Biochemist: The target is an acyl-CoA thioesterase from Pseudomonadota: MSSHEAAATKPLYVSQQRIRWGDMDAFGHVNNTLYFRFMEQCRIEWLEEVFGPTIAGEEGPVIVNAHCNFRRQMKYPASILVQMGAGHLGRTSVETTYVIRDAADEQIIYADGAAKIVWVDFKKEKSTALPEKLRQLLTSL

The starting minibinder is: SEPYRYRVDLDFFGNEKGERMAKATVYRISEKETKLLGVVEEPIKGNWRDTDSTPMEKDKEILAQ

This is the structural model for those sequences.
Amino acid sequence: MSSHEAAATKPLYVSQQRIRWGDMDAFGHVNNTLYFRFMEQCRIEWLEEVFGPTIAGEEGPVIVNAHCNFRRQMKYPASILVQMGAGHLGRTSVETTYVIRDAADEQIIYADGAAKIVWVDFKKEKSTALPEKLRQLLTSL
Amino acid sequence: SEPYRYRVDLDFFGNEKGERMAKATVYRISEKETKLLGVVEEPIKGNWRDTDSTPMEKDKEILAQ
């Protein structure tokens, strides 16, 4: 959340995404639920950078909660920058934080939010420790 | 006169039928007030990779953090 004054920290990852015509609802604005998908896309791109194109296996990330503060309606056409950072880091979890800006005018903020991810062993159906590669990346910030 | 913004909180869980659920809580927020506008609970649709896997069991460490 931008009120956390995370402005001093560099984003872990920035995803540039293009808004599609079909993202808008009948009222002519991007459907609010899609903002969570924009954050998810950014997170997946980052994870692909860390692990390569095959993220999921017998263990993988699961979202347990998320939130989004909607600041400004978004309309097609637009390009956005989804700036992701890290918050609280646990043994099995990490909070990711997001600011969604307009790509042509970064002073325009559409939204901010967060998502808490947990690493899960799918066979055991239990949380498991973050992969060491991911922990090392997050603790070197 | 007072500017507002909206906030949605999502929580993901499994119900007794084994369905993956999302609970959305909607607020309207201003400098002086946070107003609960409503709560909606719906099954998640789509494949698990688009909306993440169903939580198998919430880890107490996650909930305490």
């Amino acid at each position: 959340m931008s009120s956390h004054e995370a402005a001093a920290t560099k984003p872990l990852y920035v995803s540039q995404q293009r808004i599609r015509w079909g993202d808008m609802d009948a009222f002519g604005h991007v459907n609010n639920t899609l903002y969570f998908r924009f954050m998810e896309q950014c997170r997946i791109e980052w994870l692909e950078e860390v692990f390569g194109p095959t993220i999921a296996g017998e263990e993988g990330p699961v979202i347990v909660n998320a939130h989004c503060n909607f600041r400004r309606q978004m309309k097609y056409p637009a390009s956005i920058l989804v700036q992701m950072g890290a918050g609280h880091l646990g043994r099995t979890s990490v909070e990711t934080t997001y600011v969604i800006r307009d790509a042509a005018d970064e002073q325009i903020i559409y939204a901010d939010g967060a998502a808490k991810i947990v690493w899960v062993d799918f066979k055991k159906e239990k949380s498991t420790a973050l992969p060491e590669k991911l922990r090392q990346l997050l603790t070197s910030l | 006169s007072e500017p507002y913004r909206y906030r949605v909180d999502l929580d993901f869980f499994g119900n007794e039928k084994g369905e993956r659920m999302a609970k959305a809580t909607v607020y309207r927020i201003s400098e002086k007030e946070t107003k609960l506008l409503g709560v909606v609970e719906e099954p998640i649709k789509g494949n698990w990779r688009d909306t993440d896997s169903t939580p198998m069991e919430k880890d107490k460490e996650i909930l305490a953090q």

Every structure and every effect on binding discussed here is computed rather than measured.

The first variant carries p.Asp11Pro and p.Ile62Tyr. Binder Asp11, in the first strand, grazes target Val64 and Asn65, while the binder's helical Ile62 grazes target Val64 and Val118. Which should bind more tightly, this variant or the starting template?

Structural biologist: The template is predicted to, by far. The variant cannot be placed reliably on the target. Proline may disrupt the strand, though the bulkier tyrosine could also contribute.

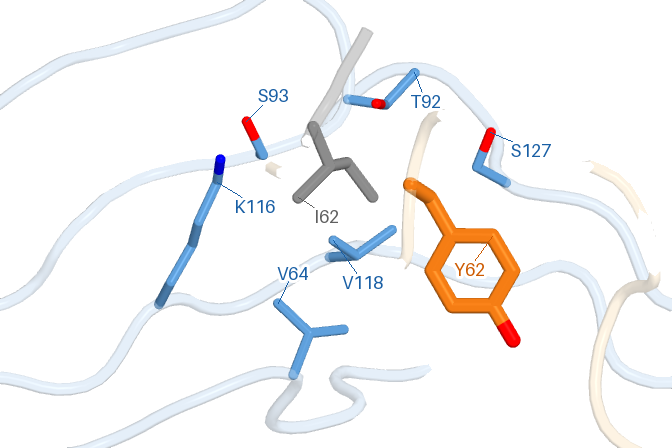
Binder p.Ile62Tyr, old side chain gray and new orange, with target residues including Val64 and Val118 in blue. Only one of the repeated predictions is pictured each time, with dashes for its possible hydrogen bonds; the text counts only contacts that most of the models share.

Biochemist: Binder Arg7 hydrogen-bonds to target His67 and lies against His67 and Asn69, while Met56, in a binder loop, makes no lasting contact. Do p.Arg7Gln and p.Met56His tighten or loosen the modelled complex?

Structural biologist: They loosen it greatly, leaving no dependable binding mode. I suspect glutamine cannot replace arginine's long reach across the target strand, but the mutations aren't separated.

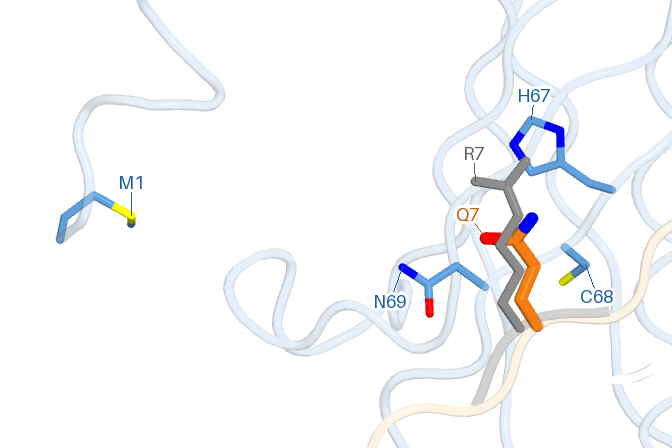
Binder p.Arg7Gln with target His67, Cys68 and Asn69.

Biochemist: Would I regret ordering p.Ile62Glu with p.Gln65Asn? Binder Ile62 only brushes target Val64 and Val118, and the binder's terminal Gln65 has no regular partner.

Structural biologist: Probably, since predicted binding gets worse and the binder's placement becomes uncertain. Such slight contacts don't explain the loss; perhaps isoleucine supports the binder's own fold.

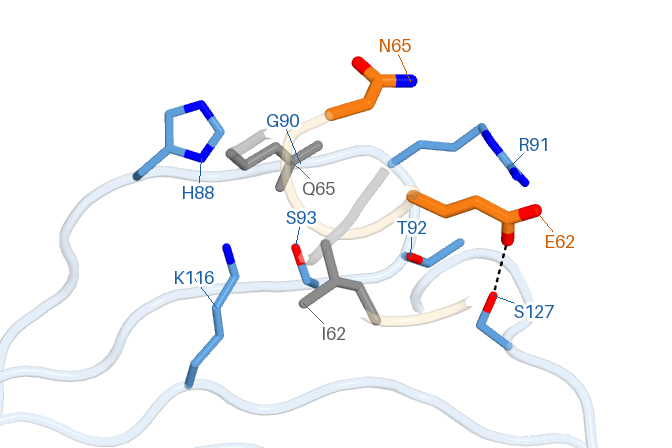
Binder p.Ile62Glu and p.Gln65Asn with target residues including Thr92, Ser93 and Lys116.

Biochemist: Binder Phe12 rests on target Ile63 and Val64, with a backbone hydrogen bond to the latter; binder Met56 holds nothing steadily. Compare p.Phe12Asp plus p.Met56Arg with the template: which is favored?

Structural biologist: The template, by a wide predicted margin. No convincing complex emerges, plausibly because aspartate puts a charge where an aromatic ring covers hydrophobic side chains.

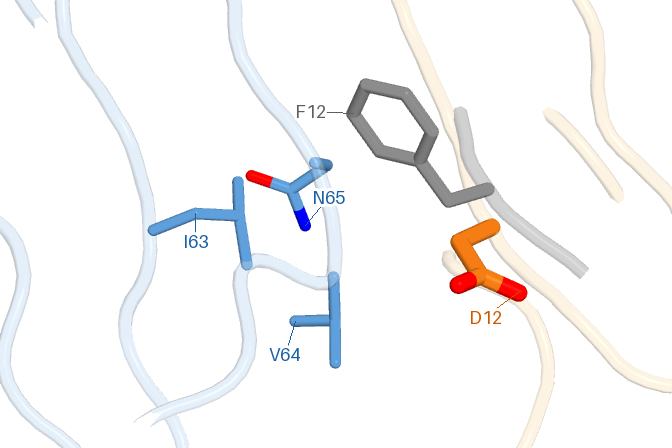
Binder p.Phe12Asp with target Ile63, Val64 and Asn65.

Biochemist: Do p.Trp48Leu and p.Met56Tyr tighten or loosen things? Neither original loop residue consistently touches the target.

Structural biologist: Neither; modelled binding is about the same. The binder shifts, but both new side chains remain unengaged. This tolerance at position 56 suggests that the earlier losses owe more to replacing binder Arg7 and Phe12.

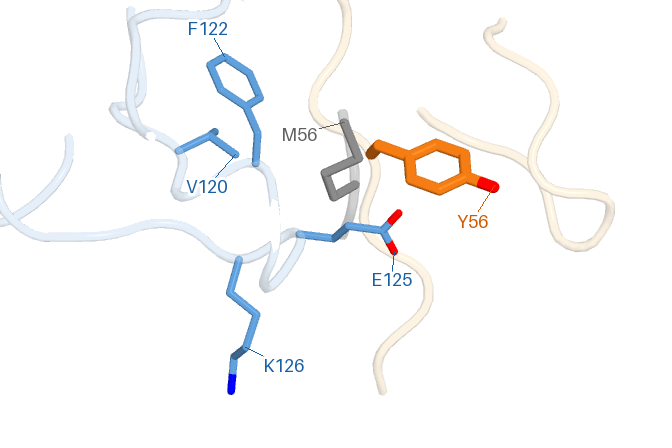
Binder p.Met56Tyr with target Val120, Phe122 and Glu125.

Biochemist: Would I regret p.Arg5Tyr with p.Ser53Asn? Arg5, on the binder's strand, skims target Asn69 and Phe70, and its loop residue Ser53 skims target Val62.

Structural biologist: No, predicted binding improves, and this becomes the template. The binder repositions, with Tyr5 lying against target Asn69 and Arg71, while binder Asn53 only grazes target Val62 and Ile63. The ring may pack better and avoid repelling the target's arginine, though either mutation could contribute.

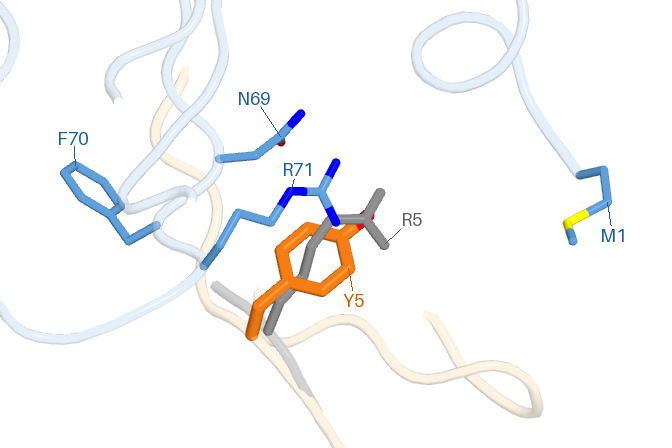
Binder p.Arg5Tyr with target Asn69, Phe70 and Arg71.

Biochemist: Now take p.Tyr5His with p.Leu63Phe. Binder Tyr5 has that packing against target Asn69 and Arg71, and Leu63, on the binder's helix, has no stable contact. Which binds more tightly, variant or template?

Structural biologist: They look equivalent in the prediction, so the template stays. Binder His5 keeps the packing and hydrogen-bonds to the same partners, while binder Phe63 reaches target Asn32, Thr33 and Phe70. Added contacts need not bring a gain.

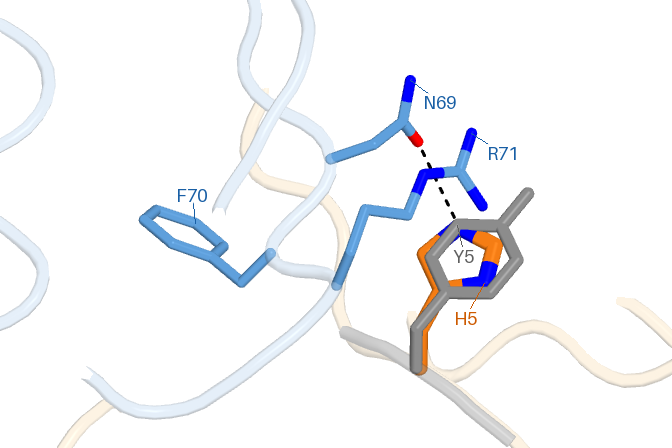
Binder p.Tyr5His with target Asn69, Phe70 and Arg71.

Biochemist: In the template, binder Arg7 lies across target His67 and Asn69, and binder Leu63 is unengaged. What do p.Arg7Ala and p.Leu63Ile do to the modelled complex?

Structural biologist: They loosen it severely, and no trustworthy arrangement remains. Alanine removes most of the side chain, which again points toward binder Arg7, although isoleucine also suits helices less well than leucine.

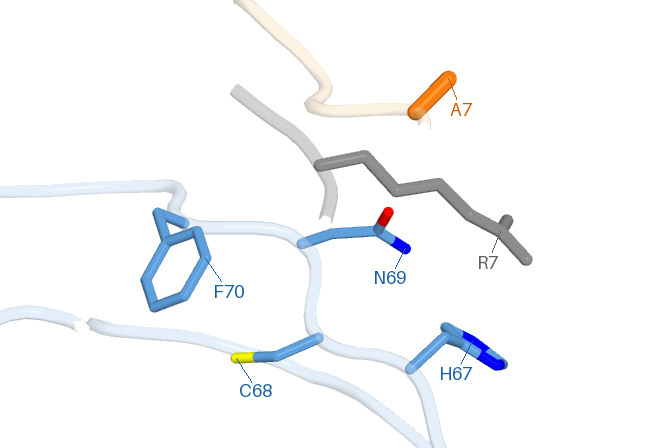
Binder p.Arg7Ala, overlaid on the earlier design's pose, with target His67 and Asn69.

Biochemist: Binder Leu10 contacts target Phe36 and pairs with the backbone of target Ala66; binder Leu63 still lacks a partner. Is p.Leu10Asp with p.Leu63Pro an order I'd regret?

Structural biologist: Very likely: computed binding is far worse, with no settled position on the target. Burying aspartate beside phenylalanine should be costly, and proline can break a helix. Either might suffice.

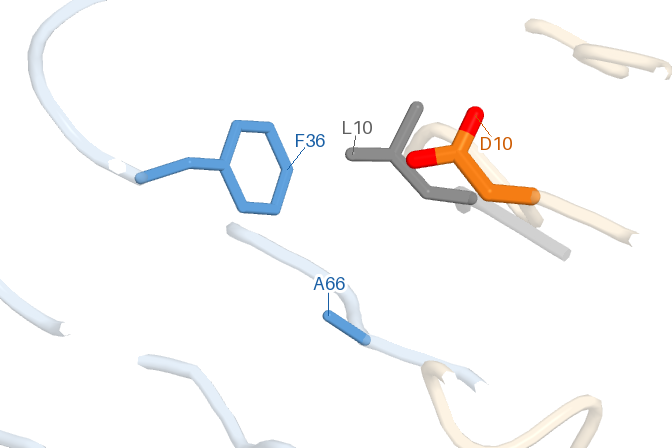
Binder p.Leu10Asp, overlaid on the earlier design's pose, with target Phe36 and Ala66.

Biochemist: How does p.Arg7Thr with p.Val8Phe compare with the template? Binder Arg7 covers target His67 and Asn69, while binder Val8 sits against target Phe36 and Phe70 and shares a backbone hydrogen bond with Cys68.

Structural biologist: The template is expected to bind far more tightly. The variant has no credible docking geometry. Phenylalanine may overcrowd the space beside the target's rings, and threonine lacks arginine's reach.

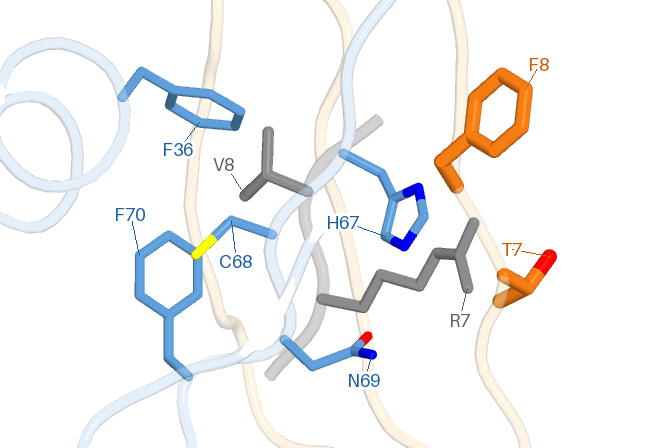
Binder p.Val8Phe and p.Arg7Thr, overlaid on the earlier design's pose, with target Phe36, His67, Asn69 and Phe70.

Biochemist: Neither Gly14 on the binder's strand nor Asp59 on its helix holds the target steadily. Do p.Gly14Lys and p.Asp59His tighten or loosen the complex?

Structural biologist: They tighten it in the model, and both join the template. Binder Lys14 and the unchanged Arg20 form salt bridges with target Glu125, while binder His59 settles against target Thr33. Charge pairing and helix packing could each help.

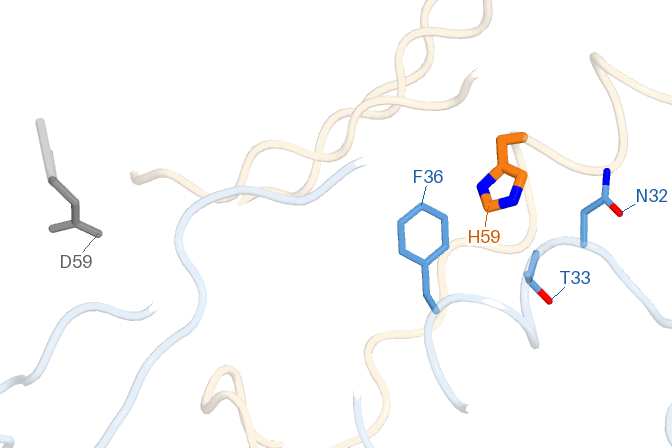
Binder p.Asp59His, with the old binder overlaid on the new pose, beside target Asn32, Thr33 and Phe36.

Biochemist: Would I regret the loop mutations p.Asp50Gly and p.Glu57Gln? Binder Asp50 sits near the similarly charged target Glu40, and binder Glu57 brushes target Asn31 and Thr33.

Structural biologist: Not really; predicted binding is essentially unchanged, and neither is kept. Binder Gly50 grazes target Pro61, Val62 and Ile63, while binder Gln57 has no persistent contact. Any relief from repulsion may be offset by a floppier loop.

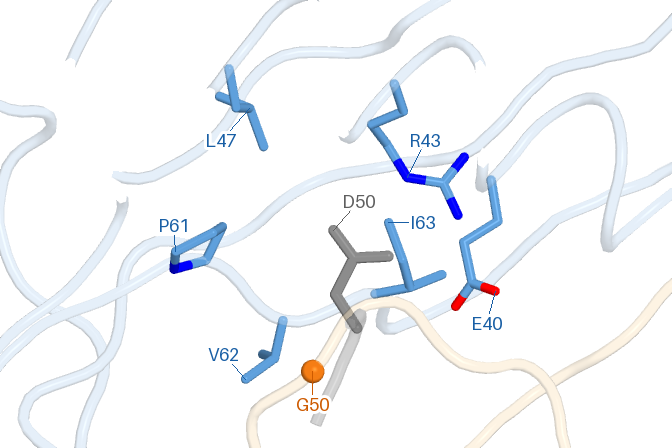
Binder p.Asp50Gly with target Glu40, Pro61, Val62 and Ile63.

Biochemist: In the binder's loops, Glu16 has no regular partner and Arg49 leans on target Phe122. Which binds better, the template or p.Glu16Asp with p.Arg49Lys?

Structural biologist: Neither, by the prediction, so the template stands. Neither new residue engages the target steadily, and binder Arg20 loses its bridge to target Glu125. That bridge and the packing at position 49 appear dispensable here.

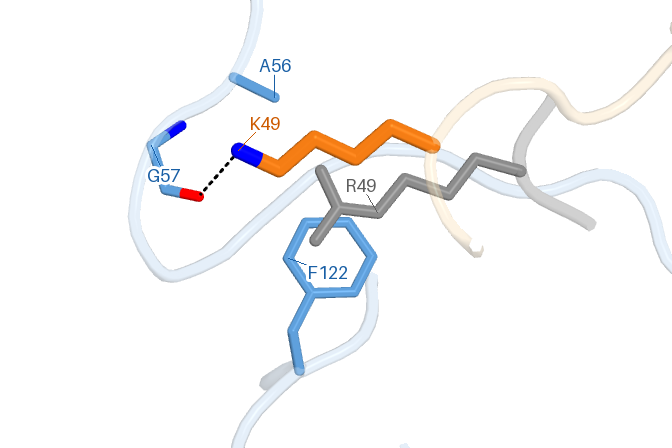
Binder p.Arg49Lys with target Ala56, Gly57 and Phe122.

Biochemist: What about p.Asp9Asn paired with p.Asp50Gly: tighter or looser? Binder Asp9 skims target Ala66 and His67, and binder Asp50 is still near target Glu40.

Structural biologist: Modelled binding stays level, and so the template is retained. Binder Asn9 keeps those light contacts and Gly50 grazes target Pro61. Binder Asp52 gains a backbone hydrogen bond to target Glu40, while binder Arg20 loses its bridge to target Glu125. Again, removing the like charge brings no net benefit.

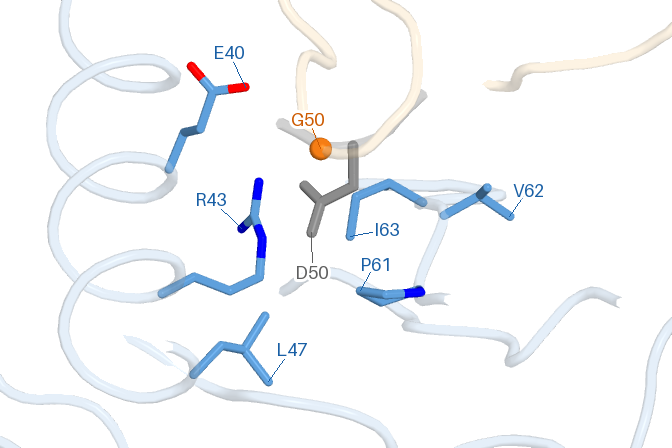
Binder p.Asp50Gly with target Glu40, Arg43 and Pro61.

Biochemist: Binder Arg49 rests on target Phe122, and binder His59 on target Thr33. Would I be sorry to order p.Arg49Tyr with p.His59Trp?

Structural biologist: No, binding is predicted to improve, making this the template. Binder Tyr49 stays against target Phe122, and binder Trp59 spreads over target Asn32, Thr33, Phe36 and Phe70. Elsewhere, binder Trp48 meets target Val120, and binder Lys60 forms a salt bridge with target Asp25. The large indole plausibly covers the aromatic patch better, though its effect isn't isolated.

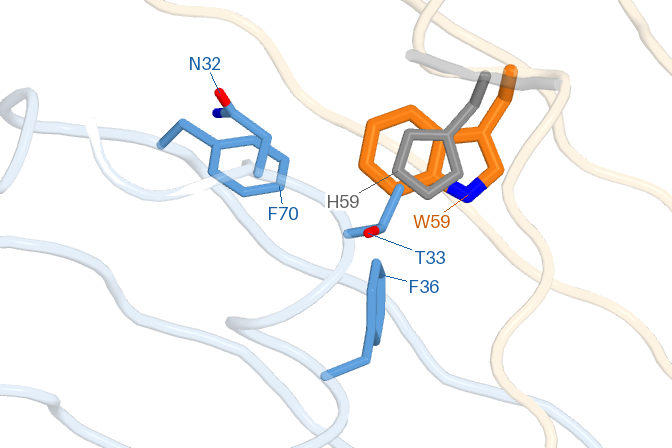
Binder p.His59Trp with target Asn32, Thr33, Phe36 and Phe70.

Biochemist: Binder Lys14 pairs with target Glu125, and the binder's loop residue Asp52 lies against target Ile63. Does p.Lys14Tyr with p.Asp52Leu bind more tightly than the template?

Structural biologist: They are predicted to be comparable, so nothing carries forward. Binder Tyr14 has no lasting contact, and Trp48 leaves target Val120. However, binder Leu52 nestles against target Ile44 and Pro61, with a backbone hydrogen bond to Arg43, and binder Arg20 bonds to the backbone of target Ile63. Gains and losses may cancel.

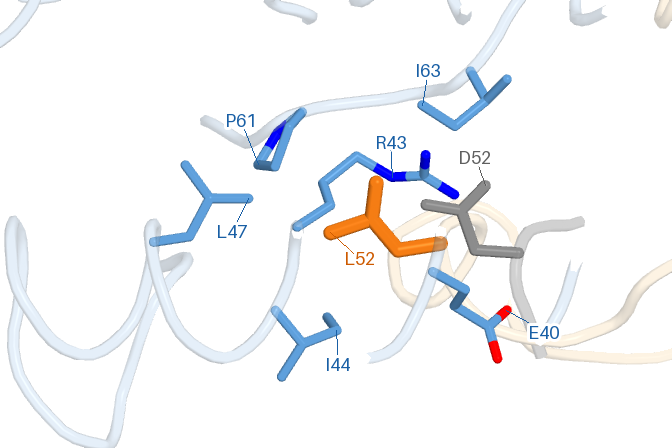
Binder p.Asp52Leu with target Arg43, Ile44, Pro61 and Ile63.

Biochemist: Do p.Leu10Tyr and p.Asn53Lys tighten or loosen the complex? Binder Leu10 touches target Phe36 and pairs with Ala66's backbone, while binder Asn53 now grazes target Arg37.

Structural biologist: Neither, in the model, and the template remains. Binder Tyr10 keeps the backbone bond and contacts target Phe36 and Ala66. Binder Lys53 lies along target Arg37, while binder Lys60 loses its packing against target Asp25. Position 10 apparently has room for a ring that preserves hydrophobic contact.

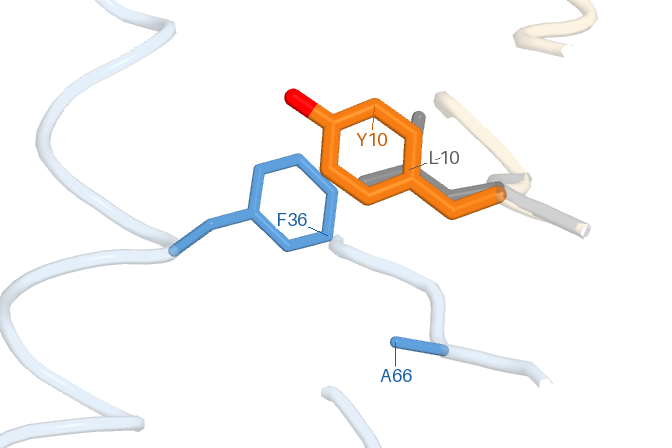
Binder p.Leu10Tyr with target Phe36 and Ala66.

Biochemist: Would I regret p.Val8Gln with p.Asn53Tyr? Binder Val8 fits against target Phe36 and Phe70 and pairs with Cys68; binder Asn53 just brushes target Arg37.

Structural biologist: Probably; expected binding is weaker, so both are dropped. The new residues keep those contacts, but binder Trp59 loses target Phe36, and binder Lys60 loses its packing and salt bridge with target Asp25. A longer, polar side chain at position 8 may unsettle the helix's fit on the same patch.

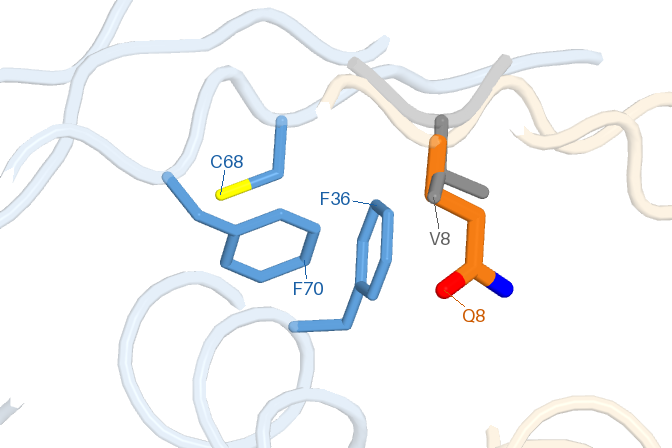
Binder p.Val8Gln with target Phe36, Cys68 and Phe70.

Biochemist: Compare p.Asp9Val plus p.Asn53Arg with the template. Binder Asp9 lightly touches target Ala66 and His67, as binder Asn53 does target Arg37. Which is tighter?

Structural biologist: Neither; predicted binding is much the same, and the template stays. Binder Val9 rests against target His67, binder Arg53 grazes target Glu40, and binder Trp48 loses target Val62. Both mutated positions seem fairly permissive.

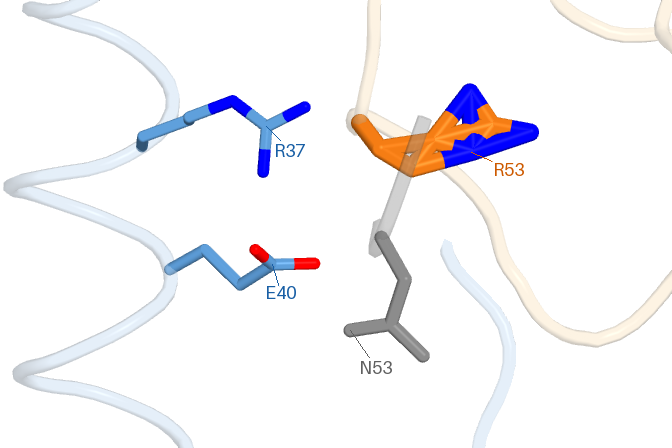
Binder p.Asn53Arg with target Arg37 and Glu40.

Biochemist: Which design comes out best overall?

Structural biologist: The current template, with p.Arg5Tyr, p.Gly14Lys, p.Arg49Tyr, p.Ser53Asn and p.Asp59Trp relative to the start. It is predicted to bind far better than the starting design, with a confidently modelled interface. Its sequence is: SEPYYYRVDLDFFKNEKGERMAKATVYRISEKETKLLGVVEEPIKGNWYDTDNTPMEKWKEILAQ

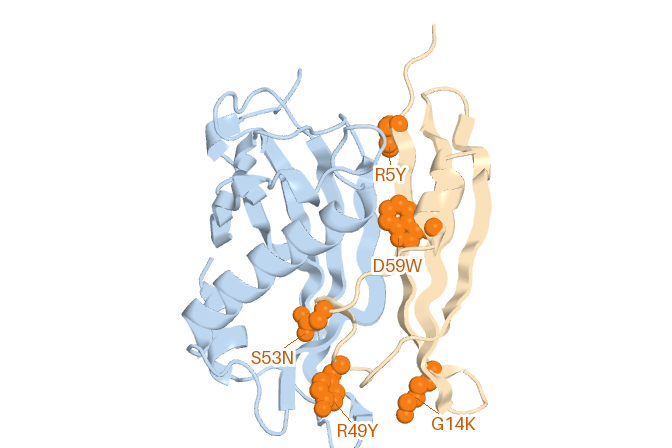
The final complex, with the target pale blue, the binder pale orange and side chains that differ from the start as orange spheres.

Biochemist: So what does this target want from a binder?

Structural biologist: The predictions favor a strand that pairs with the target's own, through backbone hydrogen bonds from binder Tyr6, Val8, Leu10 and Phe12 to target Phe70, Cys68, Ala66 and Val64, respectively. Along the binder strand, they favor compact valine at 8, leucine or tyrosine at 10 against target Phe36, and phenylalanine at 12 over target Ile63 and Val64. The target's polar His67, Asn69 and Arg71 suit a long arginine at binder position 7 and tyrosine or histidine at 5.

Around that strand, the favored design places a large aromatic, binder Trp59, on target Phe36 and Phe70, with binder Lys14 and Lys60 opposite target Glu125 and Asp25. Binder positions 9, 50 and 53 look more forgiving.

The predictions disfavor variants with aspartate at binder position 10 or 12, bulky or polar residues at 8, shorter residues at 7, tyrosine or glutamate at 62, or proline within the strand or helix. Because the mutations come in pairs, each preference at a single position remains an inference.